User: I have a nanobody and its target, a DUF3718 domain-containing protein from Gammaproteobacteria.

Target: MKKLLIATLFASAFAMTPTVRAADAISLRICEYVSVNDKKRLRSFLKSNKLKLRNIFKNIRCNDQNLLVFAASSNALDVGELLIGKLSKKIVRKNIEAVAAHSKHLEAKIKRRIK

Starting nanobody: QVQLQESGGGLVQAGGSLRLSCAASGTILSLYLTGWYRQAPGKEREFVAAILSDGSLRYADSVKGRFTISRDNAKNTVYLQMNSLKPEDTAVYYCAVLTRGPTPGNYIPYWGQGTQVTVSS

A model of the two together, with the target as the first chain:
């Protein structure tokens, strides 16, 4: 079994507790699904892990951006629309300028949502 | 520190094929999402294909059945085989890896410099 890749990169290999490793893996998977605009797998993943976007939104960063801005900068329109619909109007309104810098499509969706 | 170098672009006639390569250093591609994006003149960058960190594959609908992503872990290199090329596939193609940033819970995409693919009719 190829369980030991000897990485010459610094082994930030996680000899961490299962709880910390599980949280890090969750963040990675969510960032991955957003980056490739995979709404179906994102929804399925959240359901299987009993996670809600509102509850995790403040704790996840992708490219130093929150998930909504990252969806916009990744041109992940299906995921971006999901986020706009699921997040509170307060959060969506707060992010309209950052979203507009990357996506006119998602900006328009935010405007419709918060009117 | 993370460096991605694309190669294999060029000029090809419609119906033809090209194989893009992306060699990586400073990261291990098999641990992270690795993929291809493209940007045509006057258009937004769009997703093409990826191998996610769990090994599963994702393709944009516009390339399904024509493009195949693969990875050689020993060479730390990801490939995009592009068959049945169409003029609308003309774009700069970028390799990307979504790797762990210095802050826990933050994942950073790193990009190559791009390689031009031009499909003539």
């Amino acid at each position: 079994m190829k369980k030991l890749l000897i990485a010459t990169l610094f082994a930030s290999a996680f000899a961490m507790t299962p709880t910390v490793r599980a949280a890090d893996a969750i963040s990675l998977r969510i960032c991955e699904y957003v980056s490739v605009n995979d709404k179906k797998r994102l929804r399925s993943f959240l359901k299987s892990n009993k996670l809600k976007l509102r509850n995790i939104f403040k704790n996840i960063r992708c490219n130093d951006q929150n998930l909504l801005v990252f969806a916009a900068s990744s041109n992940a329109l299906d995921v971006g629309e999901l986020l706009i619909g699921k997040l509170s109007k307060k959060i969506v309104r707060k992010n309209i300028e950052a979203v507009a810098a990357h996506s006119k499509h998602l900006e328009a969706k935010i405007k419709r949502r918060i009117k | 520190q993370v460096q991605l170098q694309e190669s294999g672009g060029g000029l090809v006639q419609a119906g033809g094929s090209l194989r893009l390569s992306c060699a990586a250093s400073g990261t291990i591609l098999s641990l992270y999402l690795t993929g291809w994006y493209r940007q045509a003149p006057g258009k937004e960058r769009e997703f093409v294909a990826a191998i996610l960190s769990d090994g599963s594959l994702r393709y944009a609908d516009s390339v399904k059945g024509r493009f195949t992503i693969s990875r050689d872990n020993a060479k730390n290199t990801v490939y995009l085989q592009m068959n049945s090329l169409k003029p609308e596939d003309t774009a700069v193609y970028y390799c990307a890896v979504l790797t762990r940033g210095p802050t826990p819970g933050n994942y950073i995409p790193y990009w190559g410099q791009g390689t031009q693919v031009t499909v003539s009719s």

How does it sit?

Model: Every structure and binding outcome here is computed, with none measured in an assay. Numbering runs sequentially along each chain, not by an antibody scheme.

The nanobody lies against a helical stretch of the target and neighbouring loops. Its CDR3 covers the target's Asp24, Ser27, Leu28 and Cys31 and forms backbone hydrogen bonds with the loop around Arg61 and Asn63. CDR1 meets the target's Glu32, CDR2 reaches from Arg29 to Arg41, and the framework touches Ser35 and Val36.

User: The binder's Ser53, in CDR2, hydrogen-bonds to the target's Glu32 through both backbone and side chain. Is the S53N candidate a stronger or weaker binder than the start?

Model: Weaker, by prediction. It has no reliable pose, so any reason is tentative, but asparagine may be too bulky here.

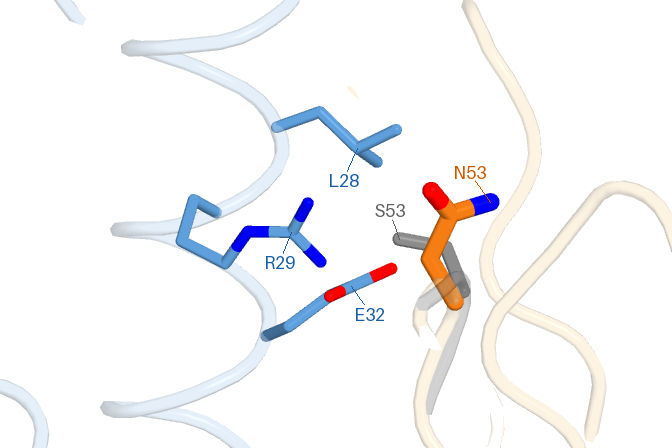
S53N near the target's Leu28, Arg29 and Glu32, with the old side chain gray, the new one orange and target residues blue. Dashes in these pictures mark polar contacts in a single prediction; the text goes by what most predictions agree on, which may be fewer bonds.

User: Asn106, in CDR3, rests on the target's Arg61 and Asp64 and hydrogen-bonds to Asn63 and Asp64. What's the verdict on N106W?

Model: Unfavourable, with weaker predicted binding. The placement becomes uncertain. A large indole probably cannot reproduce the small amide's hydrogen bonds to this loop.

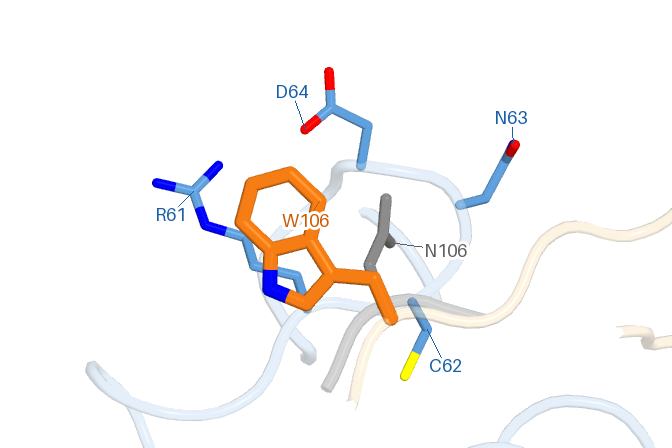
N106W beside the target's Arg61, Cys62, Asn63 and Asp64.

User: Its neighbour Tyr107 hydrogen-bonds to the target's Asp24, lies against Ser27, Leu28 and Cys31, and pairs backbones with Arg61 and Asn63. Is Y107F harmful or helpful?

Model: Helpful, the prediction suggests, so it becomes the current lead. Phe107 loses the hydrogen bonds to Asp24 but packs against it and the same three helix residues. Ring packing seems to matter more than the hydroxyl.

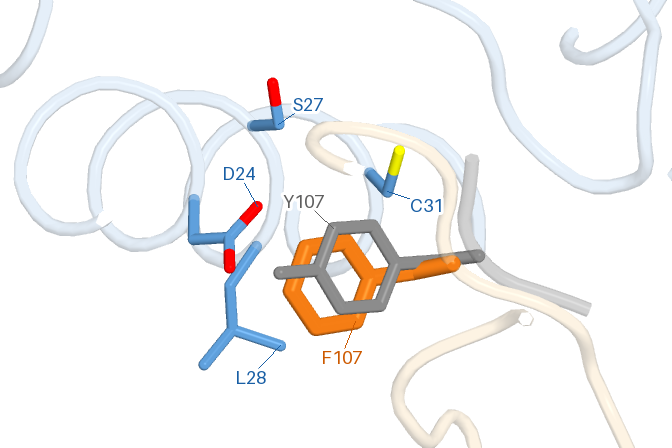
Y107F with the target's Asp24, Ser27, Leu28 and Cys31.

User: Take L33W, S53Y, G105F and F107Q together. The binder's Leu33 (CDR1) and Ser53 contact the target's Glu32, Gly105's backbone bonds to Asp24 and Ser27, and Phe107 lies on the helix. Do these mutations weaken binding?

Model: Yes, predicted binding is far weaker, with no trustworthy pose. Three added rings could crowd the interface while another is lost, but no single mutation can be blamed.

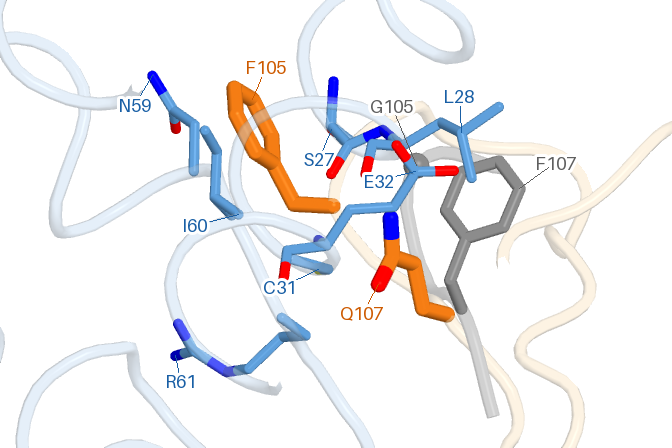
F107Q and G105F laid onto the earlier design's pose, near the target's Ser27, Leu28, Cys31, Glu32 and Arg61.

User: Are S53A and N106D together a help, a hindrance or neither? Ser53 bonds to the target's Glu32, and Asn106 to Asp64.

Model: A large hindrance in the prediction, and the docking is unresolved. Alanine removes a hydroxyl, and aspartate would put a negative charge beside the target's Asp64. Either could contribute.

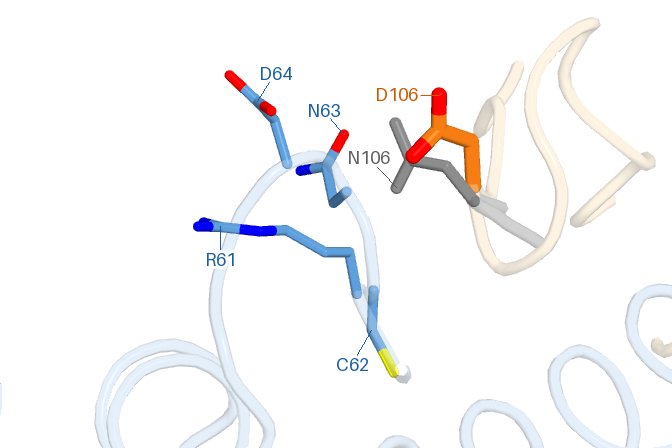
N106D beside the target's Arg61, Cys62, Asn63 and Asp64.

User: Leu52, in CDR2, sits against the target's Tyr33. Does L52F bind more tightly or more loosely than the current lead?

Model: More tightly, as modelled, and it is carried forward. Phe52 touches both Tyr33 and Arg41, plausibly because a flat ring suits aromatic and guanidinium neighbours. The binder's Ser53 switches from the target's Glu32 to Arg29, and its Leu33 gains contact with Val36.

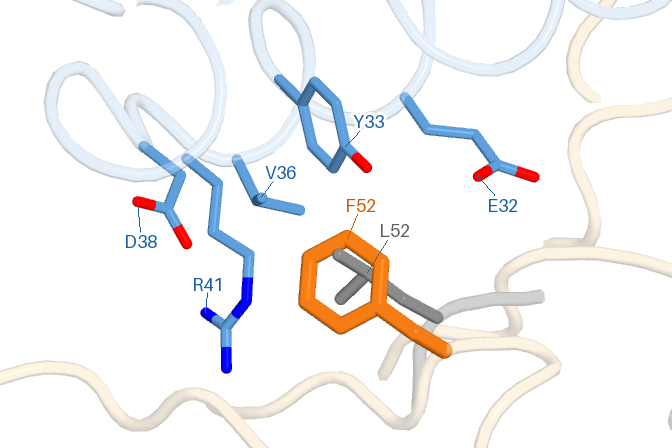
L52F among the target's Glu32, Tyr33, Val36, Asp38 and Arg41.

User: With Phe52 against the target's Tyr33 and Arg41, is F52M stronger or weaker?

Model: Predicted to be weaker. Met52 touches the target's Glu32, Tyr33 and Val36 but misses Arg41, and the binder's Leu57 loses its backbone bond to that arginine. A flexible hydrophobic chain seems a poor substitute for the ring.

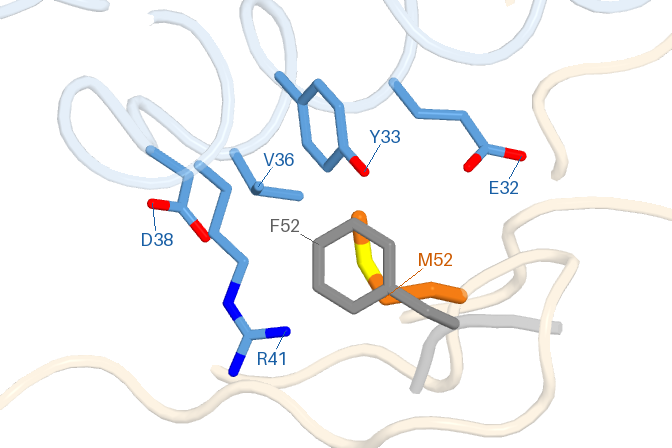
F52M among the target's Glu32, Tyr33, Val36, Asp38 and Arg41.

User: What's the verdict on Y32A, F52W, L57F and N106Q combined? The binder's Tyr32 (CDR1) touches the target's Leu28, Phe52 and Leu57 (CDR2) meet Arg41, and Asn106 holds Arg61 and Asp64.

Model: Very unfavourable for computed binding, and no dependable pose emerges. Lost packing on Leu28, a bulkier CDR2 or the longer amide could each be responsible.

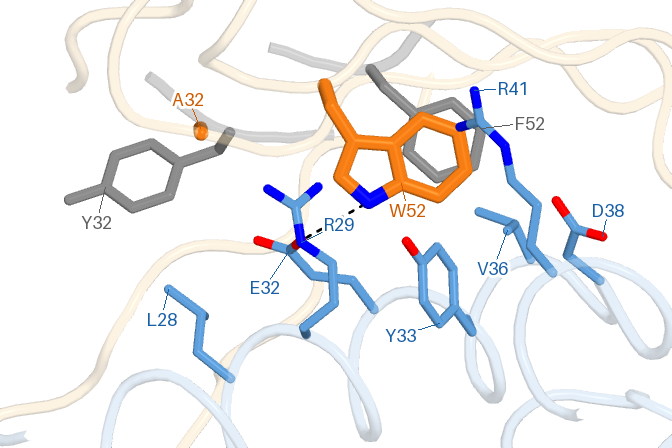
F52W and Y32A with target residues including Leu28, Tyr33, Val36 and Arg41.

User: Is F52E harmful or helpful? It replaces the ring lying on the target's Tyr33 and Arg41.

Model: Very harmful, according to the prediction. Glu52 forms salt bridges with the target's Arg29 and Arg41, but sits near the negative Glu32 and gives up packing on Tyr33. The new ion pairs apparently cannot offset those costs.

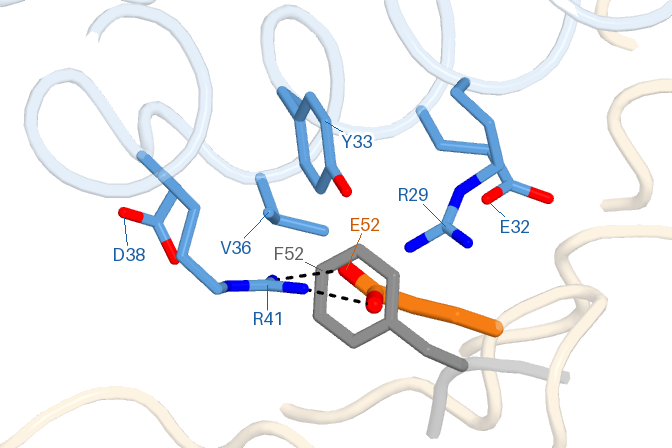
F52E among the target's Arg29, Glu32, Tyr33, Val36, Asp38 and Arg41.

User: Leu57's backbone bonds to the target's Arg41, and Arg100, in CDR3, forms a salt bridge with Asp24. Do L57T and R100W together weaken binding?

Model: No, predicted binding is stronger, making this the current lead. Thr57 only grazes Arg41, while Trp100 lies against Asp24. The contacts don't explain the gain, and neither mutation can take the credit alone.

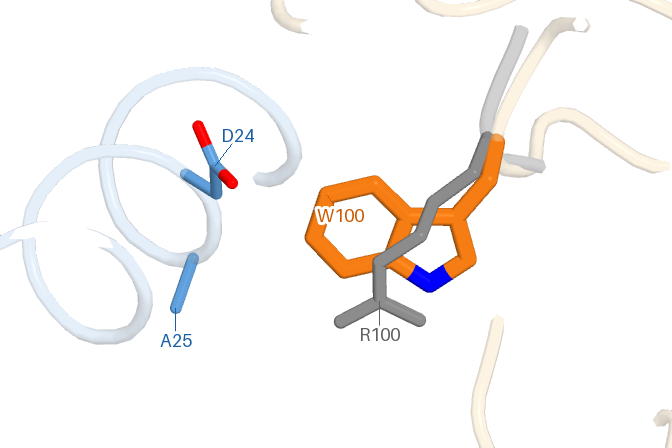
R100W beside the target's Asp24 and Ala25.

User: Arg58, in CDR2, packs against the target's Val36 and Asp38, forms a salt bridge with Asp38, bonds to the backbone of Val36 and Asn37, and lies near the like-charged Arg41. Is R58K a help, a hindrance or neither?

Model: Neither, really. Predicted binding is about level, so the current lead keeps arginine. Lys58 retains the packing without the salt bridge or hydrogen bonds, suggesting that a long, positive side chain is enough.

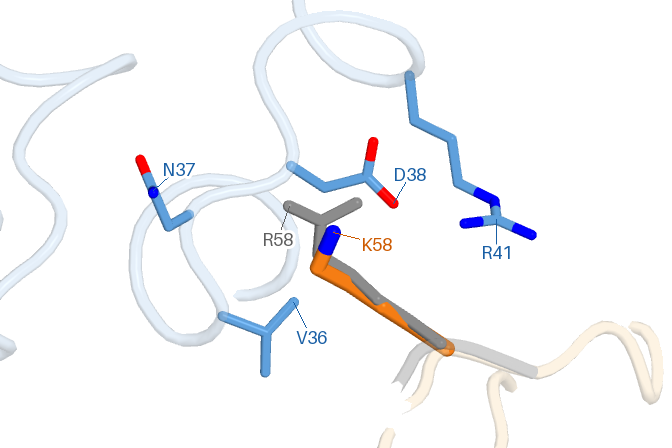
R58K with the target's Val36, Asn37, Asp38 and Arg41.

User: Does R58D, which replaces that arginine on the target's Val36 and Asp38, bind more tightly or more loosely?

Model: Much more loosely, as computed. Asp58 pairs with the target's Arg41 but puts a negative charge near Asp38, and the binder's Phe52 loses its packing on Arg41. Repulsion and disturbed packing probably outweigh the new salt bridge.

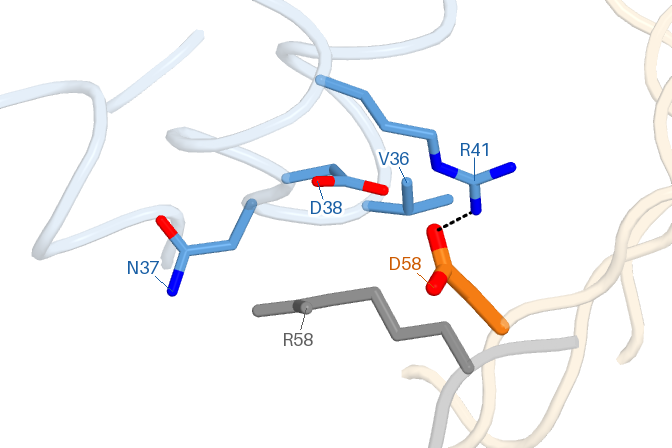
R58D with the target's Val36, Asn37, Asp38 and Arg41.

User: Is a candidate with Y32N, R58D, W100R and F107Y stronger or weaker? The old residues touch the target's Leu28, Asp38, Asp24 and the Asp24–Cys31 stretch, respectively.

Model: Far weaker by prediction, with no settled binding mode. R58D was very unfavourable alone and might suffice to explain this, though the other effects can't be separated.

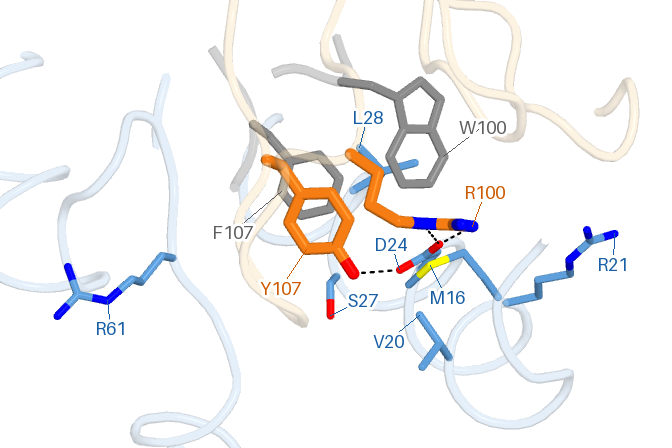
F107Y and W100R with target residues including Asp24, Ser27, Leu28 and Arg61.

User: What's the verdict on R58Y, which swaps the arginine paired with the target's Asp38 for a ring?

Model: Unfavourable, with much weaker predicted binding. Tyr58 touches the target's Val36, Asn37 and Asp38 and bonds to Asn37's backbone, but has no charge. Since lysine is tolerated and aspartate is not, positive charge near Asp38 probably matters.

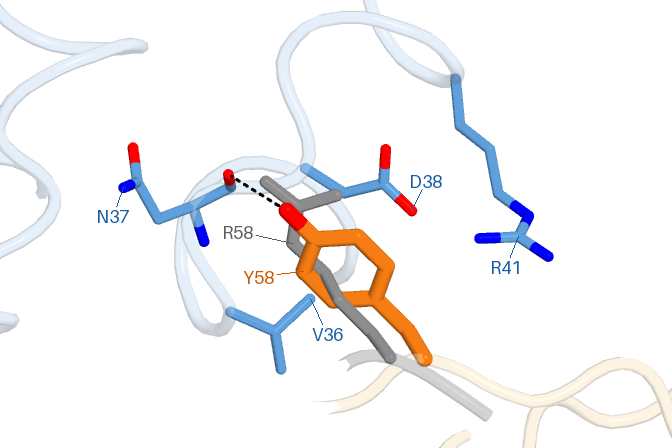
R58Y with the target's Val36, Asn37, Asp38 and Arg41.

User: The binder's Leu33 packs against the target's Glu32 and Val36, and its backbone bonds to Glu32. Is L33N harmful or helpful?

Model: Predicted to be very harmful, leaving the pose in doubt. Asparagine is similar in size but polar, so lost hydrophobic packing is the likely cause.

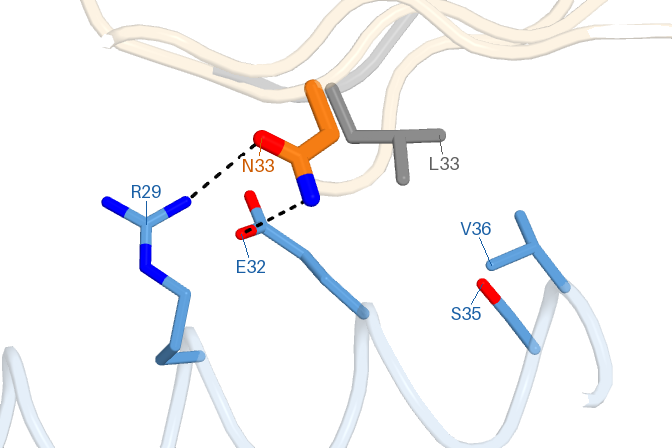
L33N near the target's Arg29, Glu32, Ser35 and Val36.

User: Consider R58K with three CDR3 mutations, T99V, W100R and I108L. Arg58 pairs with the target's Asp38, Thr99 brushes Leu28, Trp100 lies on Asp24, and Ile108 touches Asn63. Do they weaken binding?

Model: No, modelled binding is stronger, and all four are carried forward. Lys58 packs against Val36 and Asp38, Val99 has no consistent target contact, Arg100 regains the Asp24 salt bridge, and Leu108 still touches Asn63. R58K was neutral alone, which points toward CDR3 without singling out a mutation.

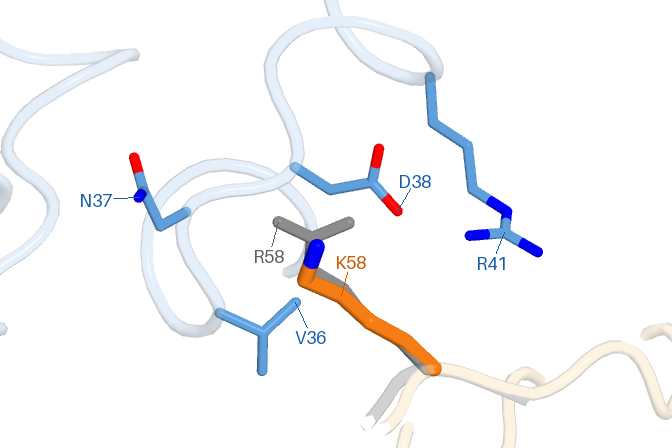
R58K with the target's Val36, Asn37, Asp38 and Arg41.

User: Phe107 covers the target's Asp24, Ser27, Leu28 and Cys31, and pairs backbones with Arg61 and Asn63. Is F107W a help, a hindrance or neither?

Model: A help to predicted binding, so it is kept. Trp107 preserves those contacts and adds hydrogen bonds to Ser27 and the Asp24 backbone. Tyrosine also made hydrogen bonds yet trailed phenylalanine, so the indole's broader surface or different bonding geometry may be what counts.

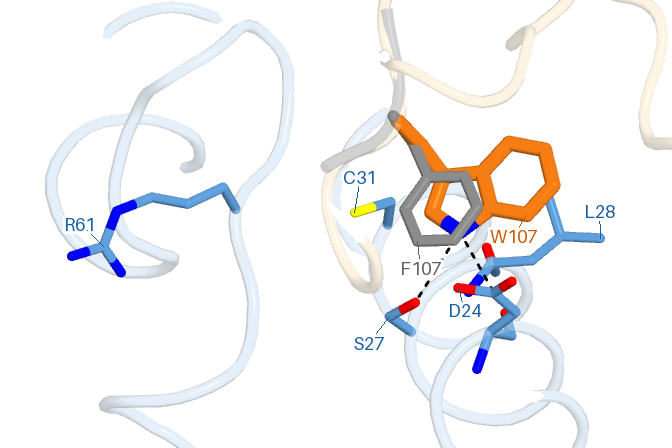
F107W with the target's Asp24, Ser27, Leu28, Cys31 and Arg61.

User: Which design is best overall, and what does this target want?

Model: That last candidate is best, carrying L52F, L57T, R58K, T99V, Y107W and I108L. It has a confidently modelled interface and is predicted to bind far better than the start.

Final nanobody: QVQLQESGGGLVQAGGSLRLSCAASGTILSLYLTGWYRQAPGKEREFVAAIFSDGSTKYADSVKGRFTISRDNAKNTVYLQMNSLKPEDTAVYYCAVLVRGPTPGNWLPYWGQGTQVTVSS

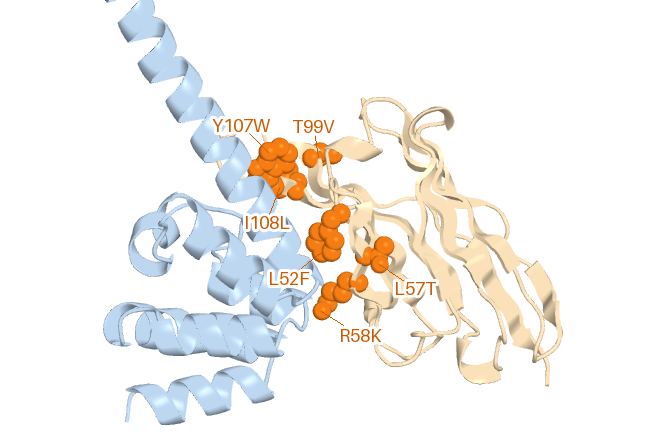
The final complex, with the target pale blue, the binder pale orange and side chains that differ from the start as orange spheres.

The predictions favour aromatic rings at two binder positions: tryptophan at 107, over the target's Asp24, Ser27, Leu28 and Cys31, and phenylalanine at 52, against Tyr33 and Arg41. They also favour hydrophobic leucine at 33, on the target's Glu32 and Val36, and lysine or arginine at 58, near Asp38.

Small polar residues look worth keeping at 53 and 106, with serine bonding to the target's Arg29 and asparagine to Asp64. The evidence for positions 57, 99, 100 and 108 comes only from combined mutations, so those preferences are less certain.

The predictions argue against acidic residues at 52 or 58, even when they form salt bridges with the target's arginines. They also disfavour methionine at 52, tyrosine at 58, asparagine at 33 or 53, and tryptophan at 106.